User: The target is a helix-turn-helix transcriptional regulator from Pseudomonas.

Target sequence, possibly a single domain: MPTIAVRLKIERKRLELTQAEMAERCGISREIWCRYEQGKGLPGSEVLQAFLKAGGNVHFVLSGESPAEETLLIERFRACPKVLQDAILRALKTEH

Starting nanobody, numbered sequentially rather than by an antibody scheme: QVQLQESGGGLVQAGGSLRLSCAASGSTDGIVRMGWYRQAPGKEREQVAGIKFDGTTYYADSVKGRFTISRDNDTVYLQMNSLKPEDTAVYYCAAVDIDYGGDYSKYEYWGQGTQVTVSS

Reply: All structures here are computed, and every statement about binding rests on a prediction for the interface, not a measurement.

User: What does Val32 to Met do in the nanobody's CDR1?

Reply: Val32 rests against the target's Lys13 and Glu16. Predicted affinity decreases sharply, and no reliable binding pose emerges. The long methionine may not fit where compact valine sits. The starting design stays.

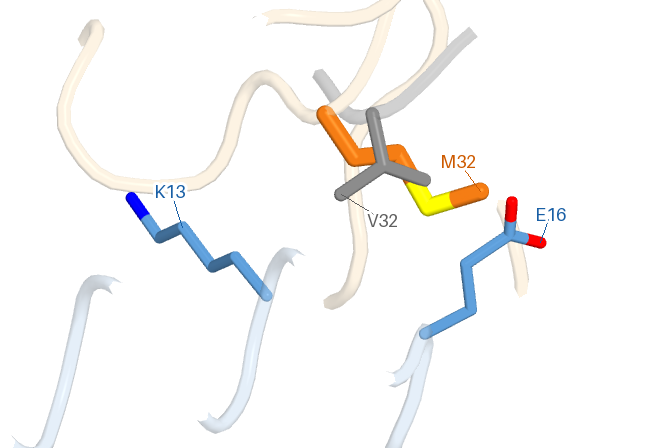
Val32 to Met beside the target's Lys13 and Glu16, with the old side chain in gray, the new in orange and target residues in blue. Each close-up shows one of several predicted models, with close polar atoms joined by dashes; the text follows the consensus of the predictions, so the two can differ.

User: And Lys106 to Arg, in CDR3?

Reply: Lys106 only grazes the target's Thr18. The substitution is predicted to improve binding. Arg106 lies against Thr18, hydrogen-bonds to the backbone of the target's Glu16 and forms a salt bridge with its Glu21. The charge is unchanged, so the benefit probably comes from arginine's longer reach and broad guanidinium group, which can serve several partners at once. This becomes the best design so far.

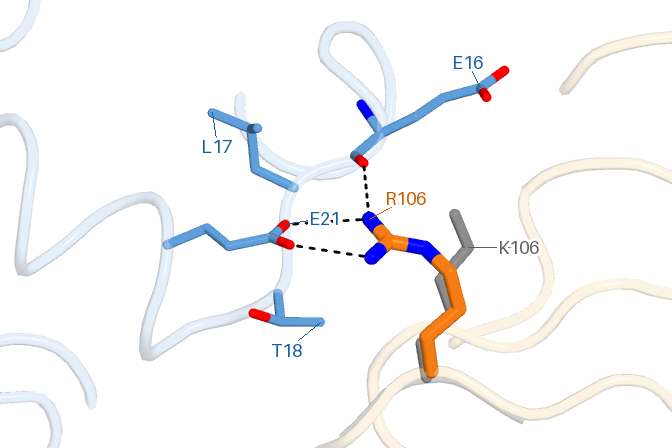
Lys106 to Arg, with the target's Glu16, Leu17, Thr18 and Glu21.

User: What about Ile31 to Ser, in CDR1?

Reply: Ile31 makes only glancing contact with the target's Lys13. The variant is predicted to bind far more weakly and has no dependable pose. So faint a contact does not explain this, though isoleucine may help support the loop. Ile31 stays.

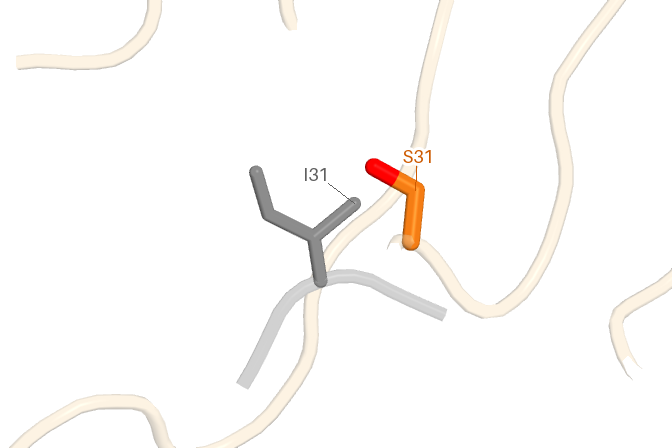
Ile31 to Ser, with no target residue close enough to draw.

User: How does Arg106 to Ala compare with the best design so far?

Reply: Arg106 engages the target's Glu16 backbone, Thr18 and Glu21. Alanine brings a large predicted loss, leaving the placement of the nanobody uncertain. A methyl group has neither the reach nor the charge of arginine or the original lysine, which probably matters beside an acidic residue. Arg106 is kept.

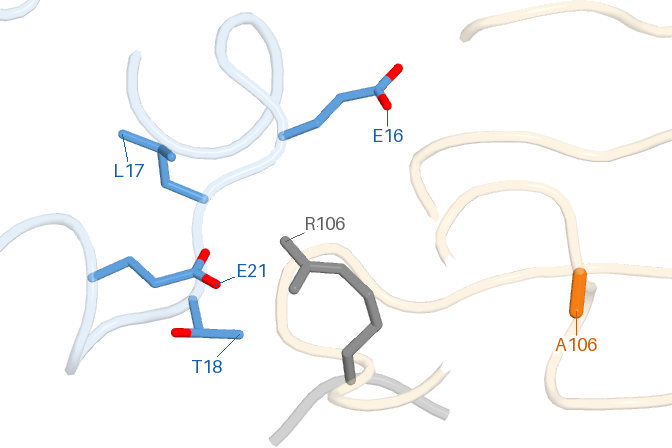
Arg106 to Ala, overlaid on the earlier pose, with the target's Glu16, Leu17, Thr18 and Glu21.

User: What happens with Asp29 to Trp, in CDR1?

Reply: In the best design so far, Asp29 hydrogen-bonds through its backbone to the target's Lys13. Tryptophan is expected to reduce affinity greatly, and no convincing complex forms. A backbone bond needs no particular side chain, so the cause may be an altered loop shape or the loss of negative charge near the target's lysines. Asp29 remains.

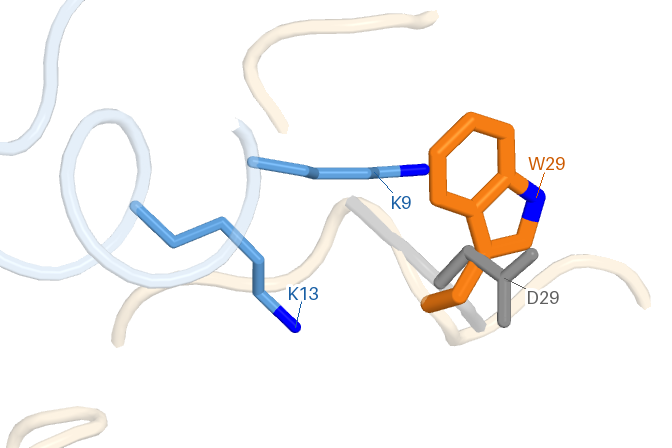
Asp29 to Trp, overlaid on the earlier pose, with the target's Lys9 and Lys13.

User: Suppose Val32 to Ile, Phe53 to Met and Arg106 to Lys come together?

Reply: Val32 touches the target's Lys13 and Glu16, Phe53 in CDR2 leans on Lys13, and Arg106 holds the Glu16 backbone, Thr18 and Glu21. Together the substitutions are predicted to impair binding severely, with no trustworthy pose. Returning to lysine presumably gives up the earlier gain, but each substitution's share is unknown. None is kept.

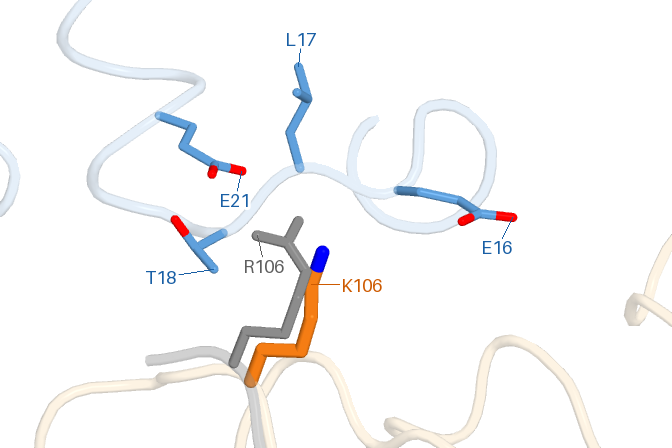
Arg106 to Lys, with the target's Glu16, Leu17, Thr18 and Glu21.

User: What about Ile98 to Gln, in CDR3?

Reply: Ile98 nestles among the target's Lys13, Glu16, Leu17 and Thr18, where a helix runs into a loop. Predicted affinity decreases steeply, and the nanobody finds no settled position. This patch probably needs a nonpolar partner, since glutamine's amide would shed water without necessarily finding hydrogen bonds in return. Ile98 stays.

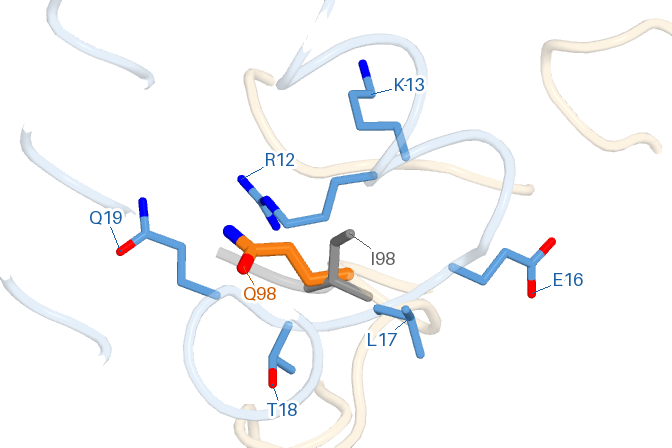
Ile98 to Gln, overlaid on the earlier pose, with the target's Arg12, Lys13 and Glu16 through Gln19.

User: And Phe53 to Arg?

Reply: The ring of Phe53 lies against the target's Lys13. Arginine is predicted to bind much more weakly and yields no reliable pose. A flat ring suits lysine's hydrocarbon stem, whereas arginine likely meets repulsion from the target's Lys13 and Arg14. The substitution is dropped.

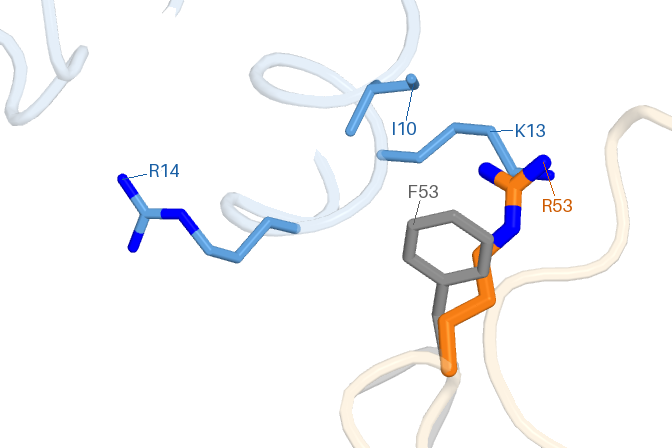
Phe53 to Arg, overlaid on the earlier pose, with the target's Ile10, Lys13 and Arg14.

User: What does Asp29 to Thr do?

Reply: Asp29 offers its backbone hydrogen bond to the target's Lys13. The result is a large predicted loss, with no credible pose. Small threonine fares like tryptophan, so bulk alone is an unlikely explanation. Both remove a carboxylate, which pairs with the target's Lys9 in the starting design and may help attract this basic helix. Asp29 is retained.

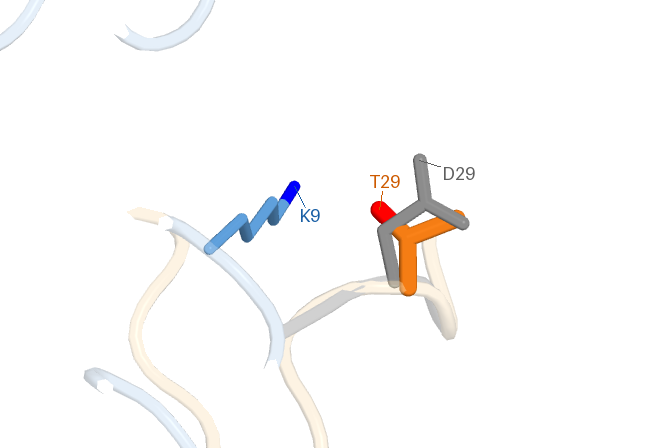
Asp29 to Thr, overlaid on the earlier pose, with the target's Lys9.

User: How about Lys52 to Arg, Asp54 to Val and Tyr58 to Asn, all in CDR2?

Reply: Lys52 forms a salt bridge with the target's Glu16, while Asp54 and Tyr58 have no steady contact. Predicted affinity increases. Arg52 preserves the salt bridge, Val54 settles against the target's Arg14, and Asn58 makes no lasting contact. The nanobody's Phe53 now also reaches the target's Ile10. Broader nonpolar contact along the helix may explain the gain, though no single substitution can be credited. All three carry forward in the best design so far.

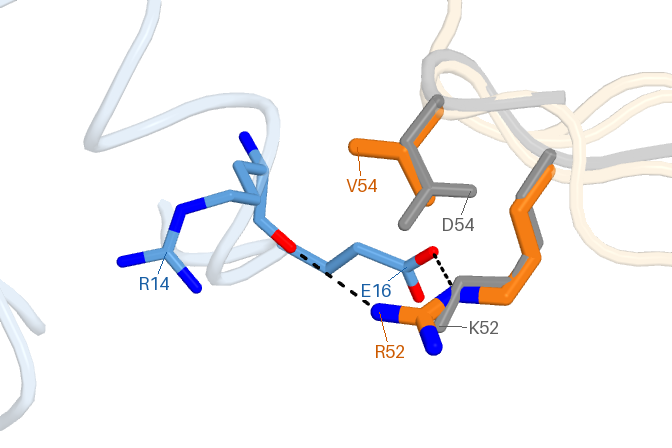
Lys52 to Arg and Asp54 to Val, with the target's Arg14 and Glu16.

User: What follows from Asp29 to Tyr, Arg52 to Ile and Ser105 to Asp?

Reply: In this design Asp29 pairs with the target's Lys9 and bonds through its backbone to Lys13. Arg52 pairs with the target's Glu16, and Ser105 brushes Thr18. The combination is expected to reduce affinity sharply, and no clear pose remains. Removing the charges behind those salt bridges is a plausible cause, although the effects cannot be separated. The variant is set aside.

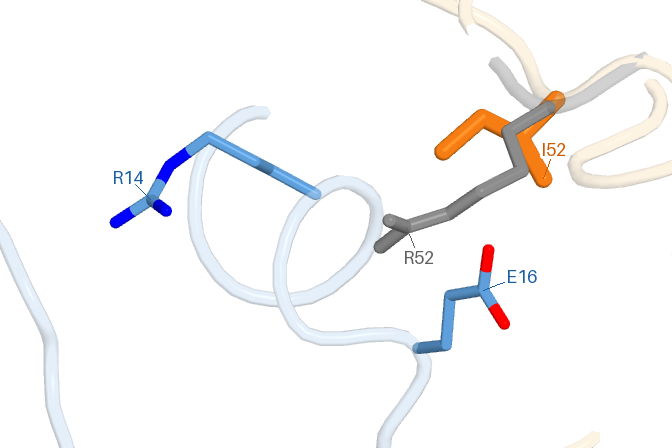
Arg52 to Ile, overlaid on the earlier pose, with the target's Arg14 and Glu16.

User: And Ile31 to Ser with Arg33 to Ser and Arg106 to Lys?

Reply: Ile31 skims the target's Lys13, Arg33 lies along Glu16 and forms a salt bridge with it, and Arg106 binds the Glu16 backbone, Thr18 and Glu21. This variant is predicted to bind far more weakly, without a dependable pose. Ser31 alone already gives a large predicted loss, and Lys106 trails arginine, so the importance of Arg33 remains open. Nothing carries forward.

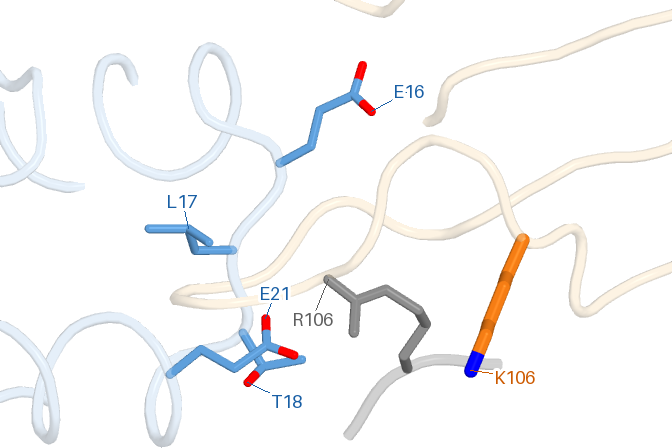
Arg106 to Lys, overlaid on the earlier pose, with the target's Glu16, Leu17, Thr18 and Glu21.

User: What about Arg52 to Lys, Phe53 to Lys and Asp99 to Glu?

Reply: Arg52 pairs with the target's Glu16, Phe53 covers Ile10 and Lys13, and Asp99 in CDR3 forms salt bridges with Lys9 and Arg12. A large predicted loss follows, with no convincing complex. Lys52 is compatible with a pose in earlier designs, so suspicion falls more on the positive charge at 53 or the longer acid at 99, though neither is isolated. The best design so far stands.

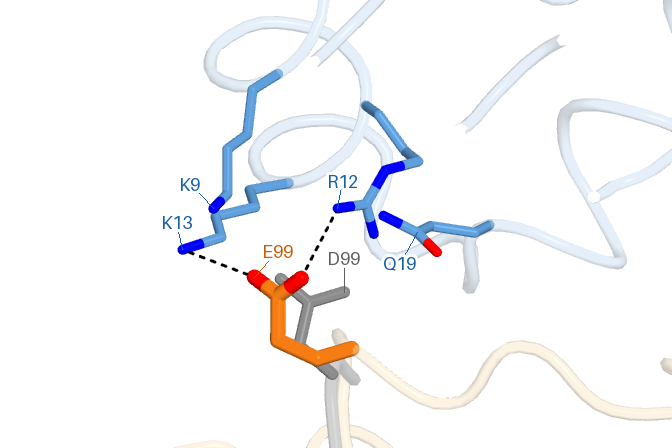
Asp99 to Glu, with the target's Lys9, Arg12, Lys13 and Gln19.

User: What does Phe53 to Met do by itself?

Reply: Phe53 sits against the target's Ile10 and Lys13. Methionine is predicted to impair binding greatly. Met53 has no steady contact with the target, although the nanobody's Arg52 now also rests against the target's Glu16. Being nonpolar seems insufficient here, and the site probably wants the broad, rigid ring that both methionine and arginine lack. Phe53 stays.

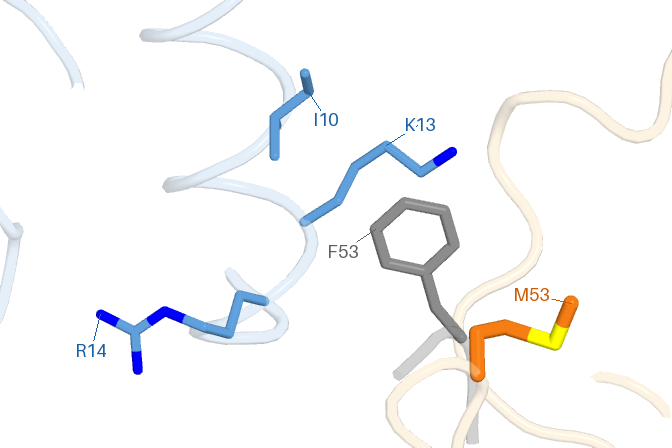
Phe53 to Met, with the target's Ile10, Lys13 and Arg14.

User: And Phe53 to Arg with Asp99 to Ser and Tyr104 to Phe?

Reply: Phe53 touches the target's Ile10 and Lys13, Asp99 pairs with Lys9 and Arg12, and Tyr104 in CDR3 lies against Gln19, Arg30 and Cys34. Predicted affinity decreases drastically, and the pose is unresolved. Arg53 alone has a similar effect in an earlier design, and serine cannot form salt bridges, so this says little about the hydroxyl of Tyr104. All three are discarded.

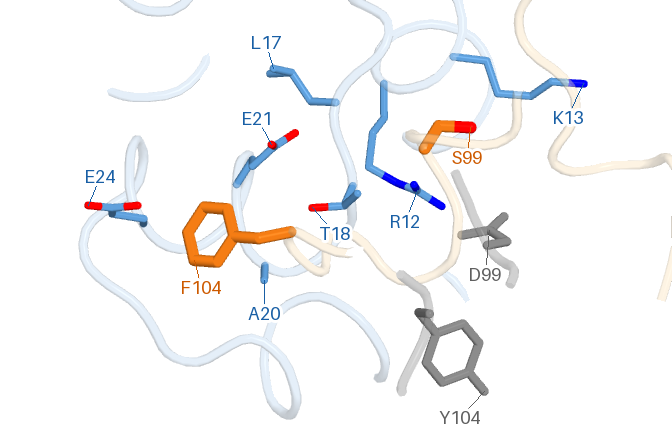
Tyr104 to Phe and Asp99 to Ser, overlaid on the earlier pose, with target residues including Arg12, Lys13, Thr18 and Glu21.

User: How does Tyr104 to Asn fare?

Reply: Tyr104 spans the target's Gln19, Arg30 and Cys34. Asparagine is expected to reduce affinity, though less drastically than the other losses so far. Asn104 still touches Gln19 and hydrogen-bonds to Arg30, but no longer reaches Cys34. The new bond apparently does not make up for the ring's wide contact surface. Tyr104 is kept.

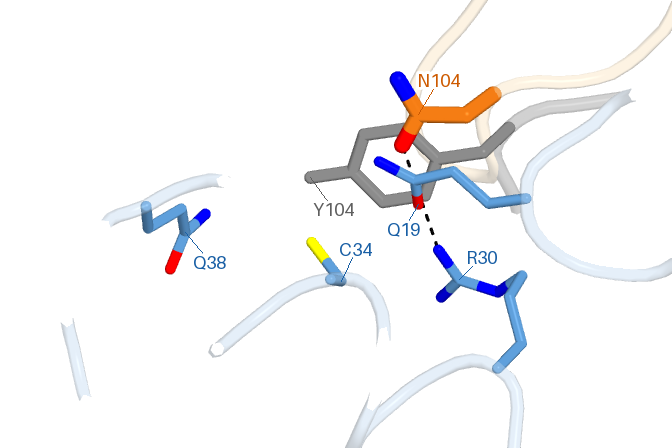
Tyr104 to Asn, with the target's Gln19, Arg30, Cys34 and Gln38.

User: What about Val32 to Asn, Asp103 to Trp and Tyr104 to Glu?

Reply: Val32 contacts the target's Lys13 and Glu16, Asp103 just grazes Arg30, and Tyr104 covers Gln19, Arg30 and Cys34. The variant is predicted to bind much more weakly and has no reliable pose. Polar groups at 32 and 104 probably disrupt packing, and tryptophan adds considerable bulk, but the blame cannot be divided. None is adopted.

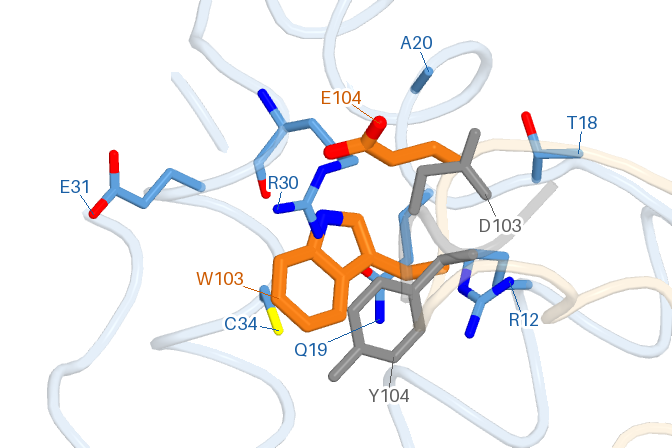
Tyr104 to Glu and Asp103 to Trp, overlaid on the earlier pose, with target residues including Gln19, Arg30 and Cys34.

User: And Asp99 to Asn alone?

Reply: Asp99 forms salt bridges with the target's Lys9 and Arg12. The substitution causes a large predicted loss. Asn99 manages only a hydrogen bond to Arg12, and the nanobody's Phe53 loses contact with the target's Ile10. Since asparagine nearly matches aspartate in shape, the negative charge is probably what counts, perhaps also by holding the nanobody in place along the helix. Asp99 remains.

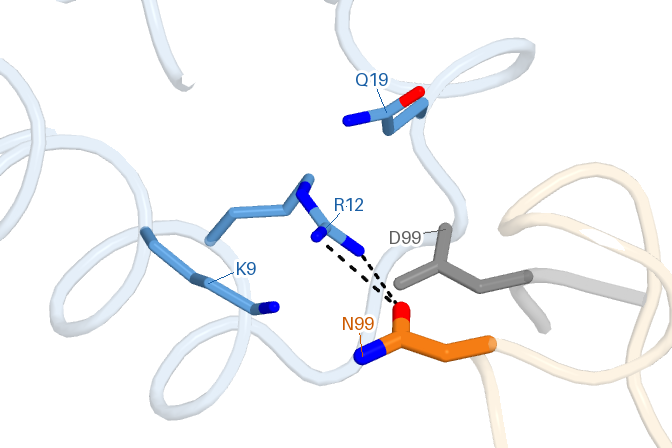
Asp99 to Asn, with the target's Lys9, Arg12 and Gln19.

User: What happens with Phe53 to Leu, Ile98 to Arg and Ser105 to Asp?

Reply: Phe53 meets the target's Ile10 and Lys13, Ile98 fits among Lys13, Glu16, Leu17 and Thr18, and Ser105 lightly touches Thr18. The set is predicted to impair binding severely, leaving no trustworthy pose. Losing the ring at 53 and the nonpolar side chain at 98 would fit the single substitutions at those positions, but none of these three is tested alone. They are not kept.

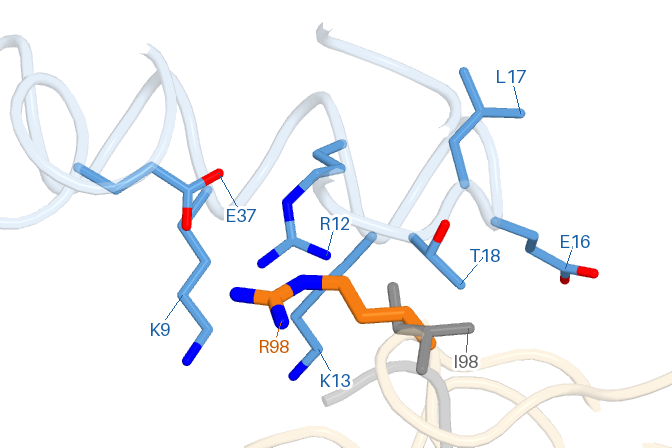
Ile98 to Arg, overlaid on the earlier pose, with target residues including Lys13, Glu16, Leu17 and Thr18.

User: Which design is best overall?

Reply: It is the one carrying Lys52 to Arg, Asp54 to Val, Tyr58 to Asn and Lys106 to Arg. It is predicted to bind far more tightly than the starting design, with moderate confidence in the modelled interface.

Final sequence: QVQLQESGGGLVQAGGSLRLSCAASGSTDGIVRMGWYRQAPGKEREQVAGIRFVGTTNYADSVKGRFTISRDNDTVYLQMNSLKPEDTAVYYCAAVDIDYGGDYSRYEYWGQGTQVTVSS

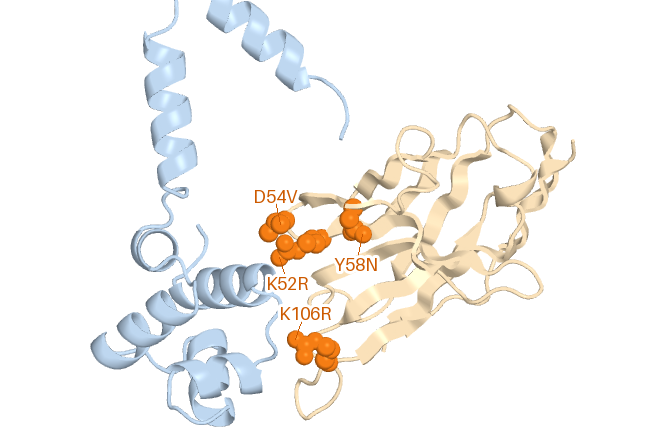
The whole final complex, with the target in pale blue, the nanobody in pale orange and side chains that differ from the start as orange spheres.

User: What does this target want from a binder?

Reply: The predictions favor matched charges around close nonpolar packing. The target's basic Lys9 and Arg12 call for aspartate at nanobody position 99, and Asp29 is also preferred near Lys9 and Lys13. The target's acidic Glu16 and Glu21 are met by Arg33, Arg52 and Arg106, although only Arg106 is tested in isolation.

For packing, the predictions favor compact Val32 and nonpolar Ile98 around the target's Lys13 and Glu16, the ring of Phe53 against Ile10 and Lys13, and Tyr104 across Gln19, Arg30 and Cys34. Val54 adds contact with the target's Arg14, but its benefit is seen only alongside Arg52 and Asn58.

On the nanobody, the predictions argue against neutralizing Asp29 or Asp99, shortening Arg106, lengthening Val32, making Ile98 polar, or swapping the rings at 53 and 104 for nonaromatic side chains. They also favor keeping Ile31, even though it scarcely meets the target.